A surface that mixes acidic side chains, aromatic rings and exposed backbone poses a chemical problem: a binder has to bury the greasy parts while replacing the water it strips from the polar ones. Here that surface belongs to a bacterial ASCH domain-containing protein, and the binder is a helical miniprotein of 64 residues. All structures and effects below are computed predictions, plausible but never checked by experiment.

Target sequence: MDLTEMEVKYWNEYLNSLPESDVLTDYCVEANPAGNLEITDALISLYLSGKKTAGSSLVEDFEITGDPLPKVGNYWIVLDGKNKPKLILKTVNVEIHKFKSVPEYVAIAEGEGDSSLEYWRKVHIEFFSPYLASWNIENIDESHIITEFFEVVWK

Starting binder: MMTYEEVEREVERLVEAGQKIQGFDFLADYLKEYGPNNPDIVLFSIRIAVKYFGIISAEYLLRS

Predicted starting complex, target first:
């Protein structure tokens, strides 16, 4: 576990808040920004307000990298644009959908823009289109989205 | 142009110094400058982003 001293302190504040009967086992905790410097504070505000409760990734990224898929029970210490811990998210559900079949409730849970599925699709097509060849994806609609749903457990 | 090893070493240096947002921005700038029309650089950059910043944060690498 490669947490800094500040991140360990923040994690321990959460652990100390738990009843003694709640012993965390078999979990992973990582401390990372929500995005790049330009957007990370805006994303944090969405999580803190409860407007954003999910994040999505391409499954094909995991196939290319060989990394394990995200799983329920892992924790994310979210860092702000000054590298300060601001909240802890726990993954409470994971879903996989074909890109063309992503349901509206995913777009609502991601809470970005107007929260519409139309906005969600437009943005994700724009992001991925320049790089699809690198993932061997001929048609983004046939690719797969993995969505992590989060609960704010500490702030 | 930095080699892959030099790029990863710089990301790692920034992360270990507690400057994770700076490490992410460095990698995003590298991808933006050298990634178009270079699939090896795109795949390398995504792999580094997942390794140091996790999968959800790594998705935002492409938004820069």
């Amino acid at each position: 576990m490669d947490l800094t001293e500040m991140e360990v302190k923040y994690w321990n504040e959460y652990l100390n808040s738990l009843p003694e009967s709640d012993v965390l086992t078999d979990y992973c905790v990582e401390a990372n920004p929500a995005g790049n410097l330009e957007i990370t504070d805006a994303l944090i505000s969405l999580y803190l307000s409860g407007k954003k409760t999910a994040g999505s990734s391409l499954v094909e990224d995991f196939e290319i990298t060989g990394d394990p898929l995200p799983k329920v029970g892992n924790y994310w210490i979210v860092l702000d644009g000054k590298n300060k811990p601001k909240l802890i998210l726990k993954t409470v559900n994971v879903e996989i959908h074909k890109f063309k079949s992503v349901p509206e409730y995913v777009a609502i849970a991601e809470g970005e823009g107007d929260s519409s599925l139309e906005y969600w699709r437009k943005v994700h097509i724009e992001f991925f289109s320049p790089y699809l060849a690198s993932w061997n994806i001929e048609n983004i609609d046939e690719s797969h989205i993995i969505t992590e749903f989060f609960e704010v457990v500490w702030k | 142009m930095m080699t892959y090893e030099e790029v990863e070493r710089e990301v790692e240096r920034l992360v270990e110094a507690g400057q994770k947002i700076q490490g992410f921005d460095f990698l995003a700038d590298y991808l933006k400058e050298y990634g178009p029309n270079n699939p090896d650089i795109v795949l390398f950059s995504i792999r580094i982003a997942v390794k140091y910043f996790g999968i959800i944060s790594a998705e935002y690498l492409l938004r820069s």

Each variant is made from the parent sequence, meaning the best design so far, and is compared with it. Mutations are always in the binder.

What does K20→G + S57→E do? K20 forms a salt bridge with target E7, hydrogen-bonds to A31 and N83, and lies against L79. Binder S57 hydrogen-bonds to the backbone of target P33.

Result: The pair is expected to hurt greatly and is dropped. The model cannot place the variant with confidence. Losing the lysine or forcing a carboxylate against the backbone could each be responsible.

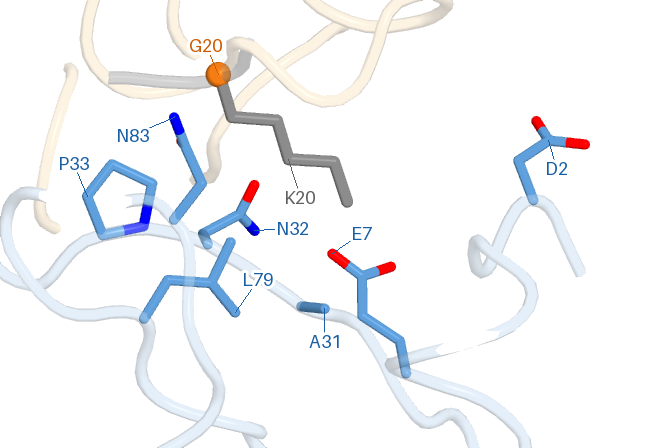
K20→G overlaid on the parent's pose near target E7, A31 and N83, with the old side chain gray, the new one orange and target residues blue. Dashes in these pictures mark polar contacts in a single prediction; the text follows the consensus of the predictions, so the two can differ.

How does I56→L fare? I56, in the fourth helix, rests on target G55, W76 and E148.

Result: This is expected to help, and L56 enters the parent sequence. Leucine keeps those contacts and also reaches target F150. Branching farther from the backbone probably suits this aromatic patch.

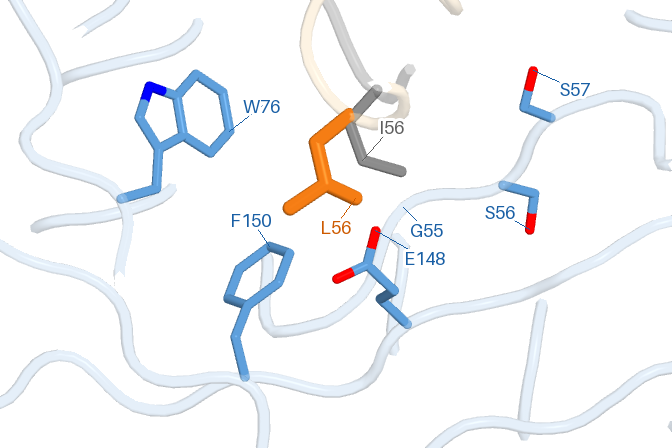
I56→L beside target G55, W76, E148 and F150.

What about P39→A? P39, in the third helix, leans on target S134.

Result: Little change is expected, and the parent stays. Alanine touches S134 too, so the proline ring seems dispensable.

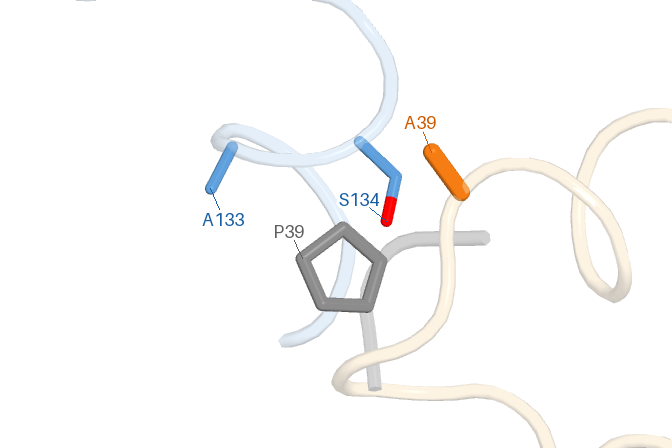
P39→A beside target A133 and S134.

What follows from G18→T + I46→R? G18, in a loop, grazes target N83, while I46 in the third helix only brushes target D61.

Result: The variant is expected to hurt badly and is discarded. No reliable pose emerges. The loop may need glycine's flexibility, or arginine may fit poorly where a hydrophobic residue sat.

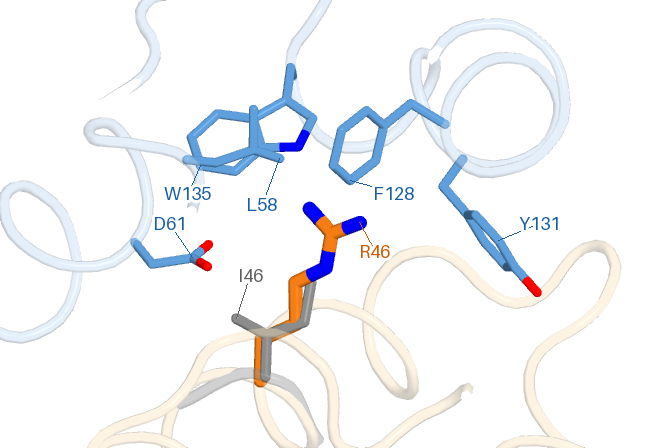
I46→R overlaid on the parent's pose near target D61, Y131 and W135.

How does P36→V + R47→L compare? The loop residue P36 lightly touches target P130 and Y131, and R47 in the third helix lies against target T65.

Result: These mutations are expected to hurt considerably, and neither is kept. L47 still meets T65, but V36 has no stable contact, and binder K20 loses its salt bridge to target E7. Loop stiffness or positive charge may be what is missing.

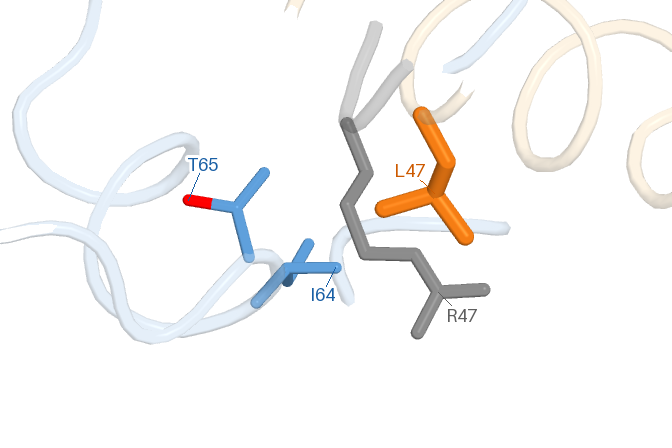
R47→L beside target I64 and T65.

What happens with V50→G? V50, in the third helix, makes only glancing contact with target D67.

Result: No real difference is expected, so valine remains. Glycine grazes D67 as well, suggesting that the valine contributes little to the interface.

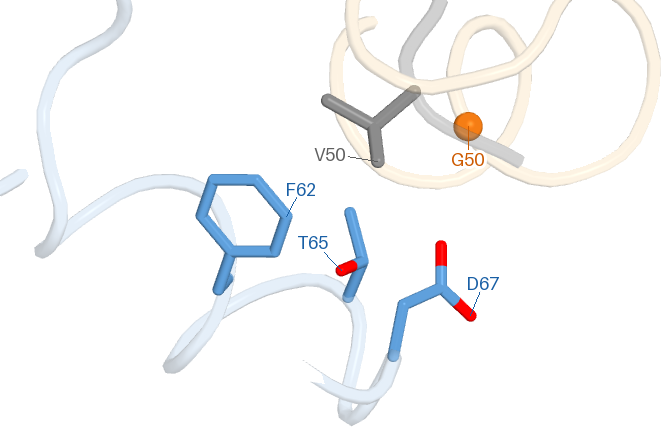
V50→G near target F62, T65 and D67.

What is the effect of R47→E? The arginine rests on target T65.

Result: This mutation alone is expected to hurt severely and is rejected. The binder has no confident placement. With target D61 and D67 in the neighborhood, repulsion is plausible. Both variants lacking R47 do poorly, which fits a preference for positive charge here.

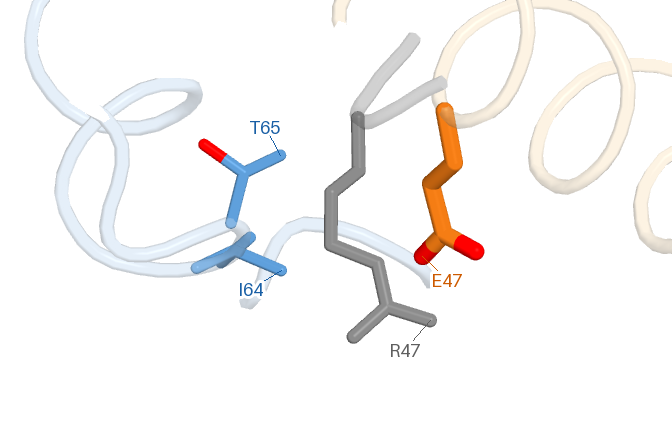
R47→E beside target I64 and T65.

How does Q19→H + L56→I turn out? The loop residue Q19 skims target N83, and L56 sits on target G55, W76, E148 and F150.

Result: It is expected to hurt, and the parent is retained. H19 and I56 touch the same residues as their predecessors, so those contacts do not explain the decline. The earlier comparison at position 56 makes isoleucine a likely contributor.

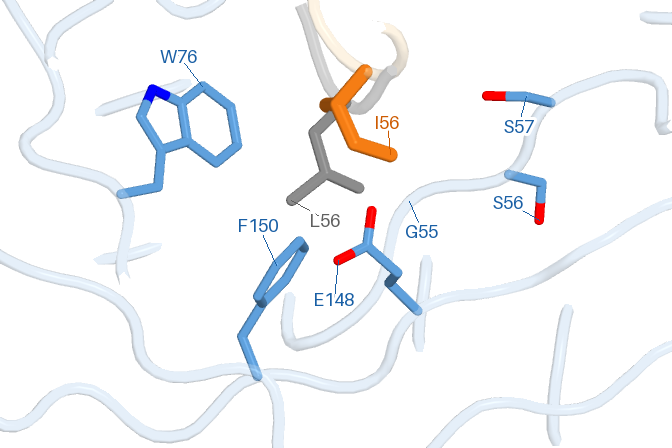
L56→I beside target W76, E148 and F150.

What does K20→V do? This second-helix lysine pairs with target E7, hydrogen-bonds to A31 and N83, and lies along P33 and L79.

Result: Valine is expected to hurt greatly and is not adopted. No dependable pose is found, and this time the mutation at position 20 is isolated. A short, branched side chain presumably cannot replace lysine's reach and charged tip.

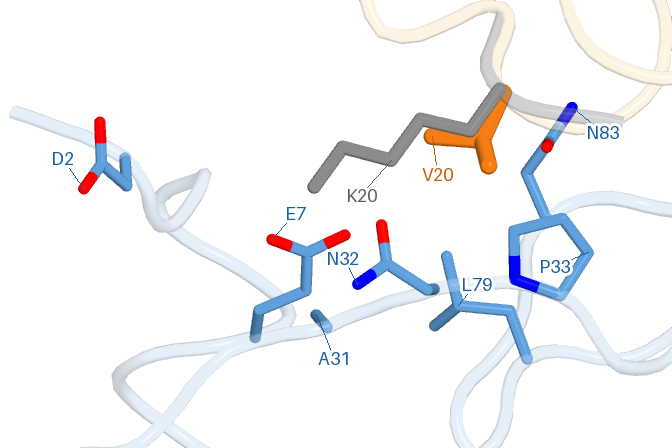
K20→V overlaid on the parent's pose near target E7, A31 and L79.

What comes of K51→R + E59→Q? K51 has no lasting target contact. E59, in the fourth helix, hydrogen-bonds to the backbone of target S56 and sits near the like charges of target E110 and E112.

Result: The pair is expected to help, and both join the parent sequence. Q59 keeps the S56 bond, adds one to target H124 and touches F127, while R51 stays out of contact. Relief of repulsion is a likely reason, though neither mutation is tested alone. Binder K20 meanwhile trades its salt bridge with target E7 for a hydrogen bond to N32.

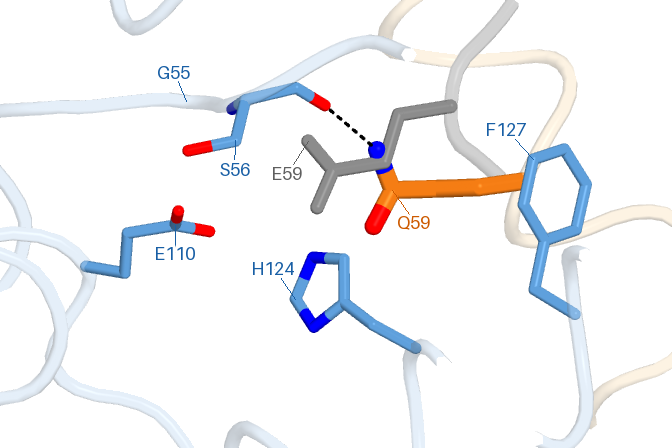
E59→Q among target S56, E110, H124 and F127.

How does L43→F + Q59→N fare? Binder L43, in the third helix, rests on target Y131 and S134. Q59 contacts target S56, H124 and F127.

Result: This variant is expected to hurt and is set aside. F43 exchanges Y131 for target I64, and N59 keeps only the S56 bond. Asparagine may be too short, although the bulkier ring could share the blame.

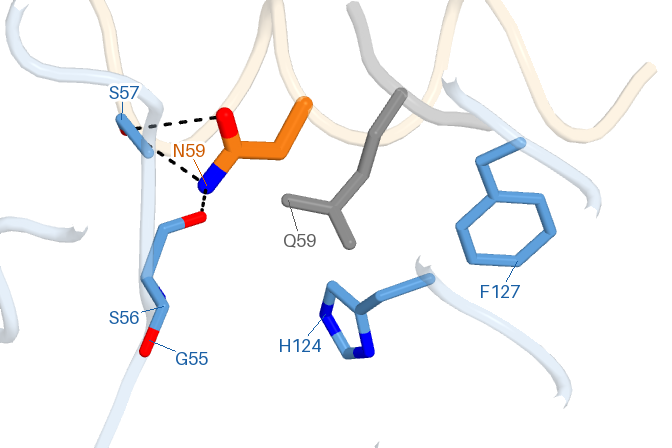
Q59→N near target S56, H124 and F127.

What about I21→L + L43→I? I21, in the second helix, nestles among target P33, L37, T40, D80, G81 and N83. Binder L43 touches target Y131 and S134.

Result: Together they are expected to hurt substantially, so the parent stands. The pose shifts. L21 gains target N36 but loses its packing on D80 and N83, and I43 meets target I64 in place of its former partners. Both mutations merely move a branch, which suggests that shape matters at one or both positions.

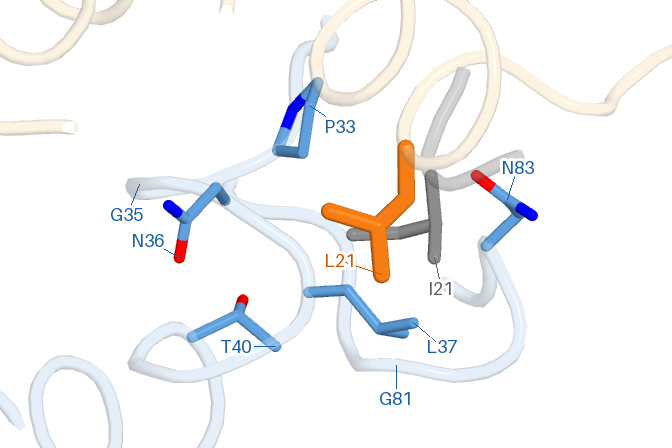
I21→L among target P33, L37, T40 and N83.

What follows from Q19→T + R63→L? Q19 brushes target N83. R63, near the binder's end, forms a salt bridge with target E112, touches V123 and hydrogen-bonds through its backbone to N36.

Result: The combination is expected to hurt and is not carried forward. T19 still brushes N83, whereas L63 holds no steady contact. The lost charge pair is the more evident explanation, but it is not isolated.

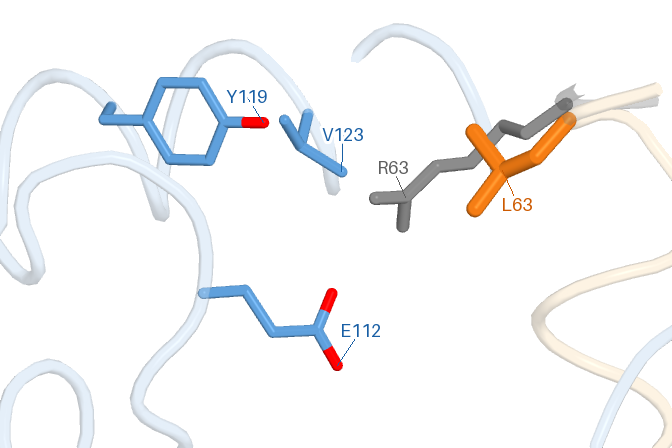
R63→L near target E112, Y119 and V123.

How does V50→R + L62→Y compare? V50 now makes no consistent target contact, and L62, in the terminal loop, just grazes target P130.

Result: This pair is expected to help and becomes part of the parent sequence. In a shifted pose, R50 forms salt bridges with target D61 and D67, hydrogen-bonds to T65 and lies on F62. Y62 settles against target F128, Y131 and W135 and hydrogen-bonds to D61. Both seem to turn idle positions into complementary ones, so the credit cannot be divided.

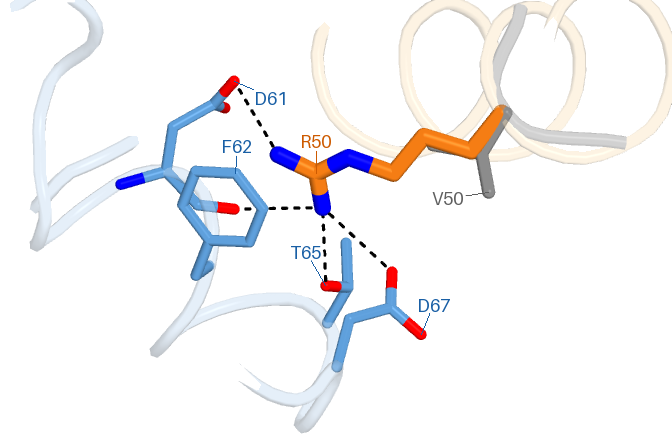
V50→R near target D61, F62, T65 and D67, with the earlier binder overlaid on the new pose.

What happens with K20→N + G54→V? K20 again pairs with target E7 and contacts A31, L79 and N83. G54, in the loop before the fourth helix, skims target E30 and N32.

Result: It is expected to hurt heavily, and both mutations are dropped. The model finds no trustworthy pose. Asparagine lacks lysine's length and charge, and valine may also strain the turn.

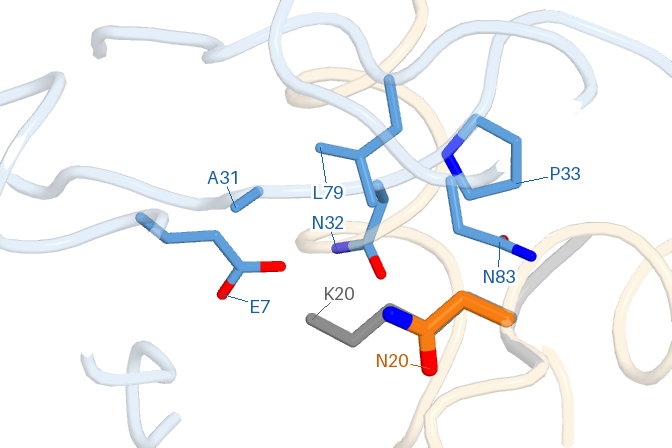
K20→N overlaid on the parent's pose near target E7, A31 and N83.

What is the effect of K20→M + D25→N? K20 has the same partners as before. D25, also in the second helix, touches target N36 and L37 and hydrogen-bonds to the L37 backbone.

Result: These too are expected to hurt greatly and are discarded. The pose is again uncertain. Methionine offers length without a charged, hydrogen-bonding tip, which may be insufficient, though N25 could also contribute.

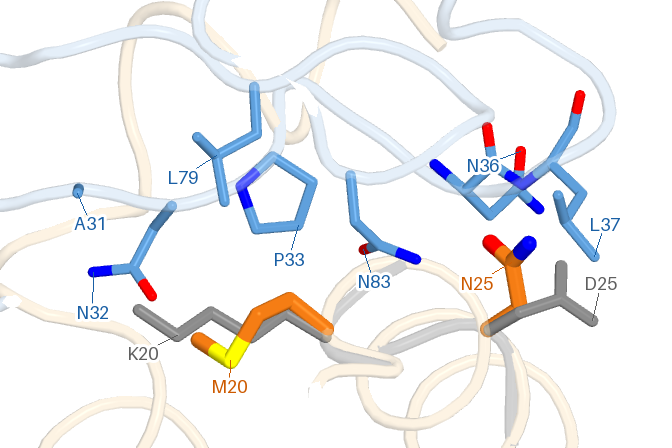
K20→M + D25→N overlaid on the parent's pose near target A31, N36, L37 and N83.

What does Y52→S do? Y52, in the third helix, has only a faint contact with target N32.

Result: The effect is expected to be neutral, and tyrosine stays. Serine retains that faint contact, so the ring appears unnecessary for the interface.

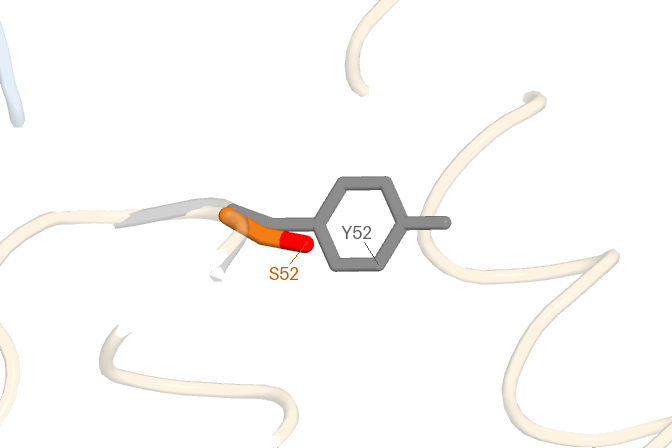
Y52→S, with no target residue close enough to be drawn.

And Y52→W? The same tyrosine, grazing target N32, is replaced.

Result: Tryptophan is expected to hurt markedly and is rejected. W52 makes no stable contact, binder I21 loses its packing on target N83, and binder P36 leaves target P130 and Y131. Since serine is tolerated, extra bulk may disturb the binder's seating indirectly.

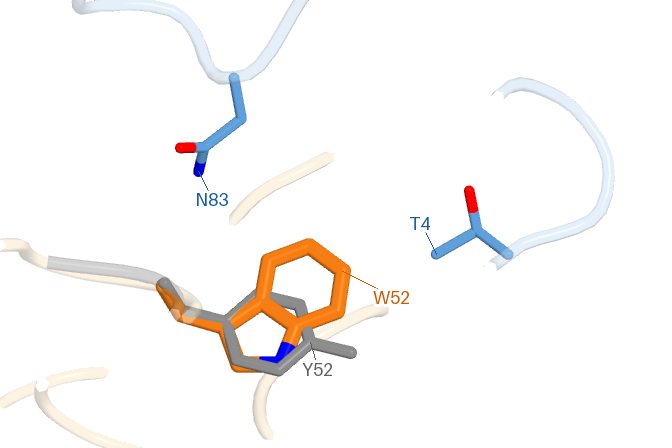
Y52→W near target T4 and N83, with the earlier binder overlaid on the new pose.

The best design carries V50→R + K51→R + I56→L + E59→Q + L62→Y. It is predicted to be far better than the start, with a confidently modelled interface.

Final binder: MMTYEEVEREVERLVEAGQKIQGFDFLADYLKEYGPNNPDIVLFSIRIARRYFGILSAQYLYRS

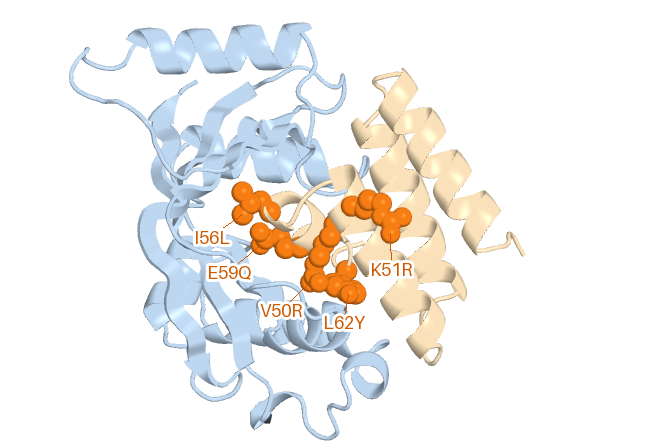
The final complex, with the target pale blue, the binder pale orange and side chains that differ from the start as orange spheres.

What, then, does this target want? The predictions favor lysine at binder position 20, beside target E7 and the A31 backbone, and retaining I21 against target P33, L37 and T40. They favor arginines along the acidic stretches: R47 near target T65, R50 at D61 and D67, and R63 at E110 and E112. Position 59 appears best served by glutamine, which hydrogen-bonds to the target's S56 backbone without adding negative charge. The aromatic patches suit L56 against target W76 and F150, and Y62 against F128, Y131 and W135. The support for positions 21, 50, 59, 62 and 63 comes from paired mutations and is less certain.

The predictions argue against replacing K20, putting glutamate at 47 or enlarging 52 to tryptophan. They also caution against treating leucine and isoleucine as interchangeable and, more tentatively, against replacing the loop residues G18, P36 and G54.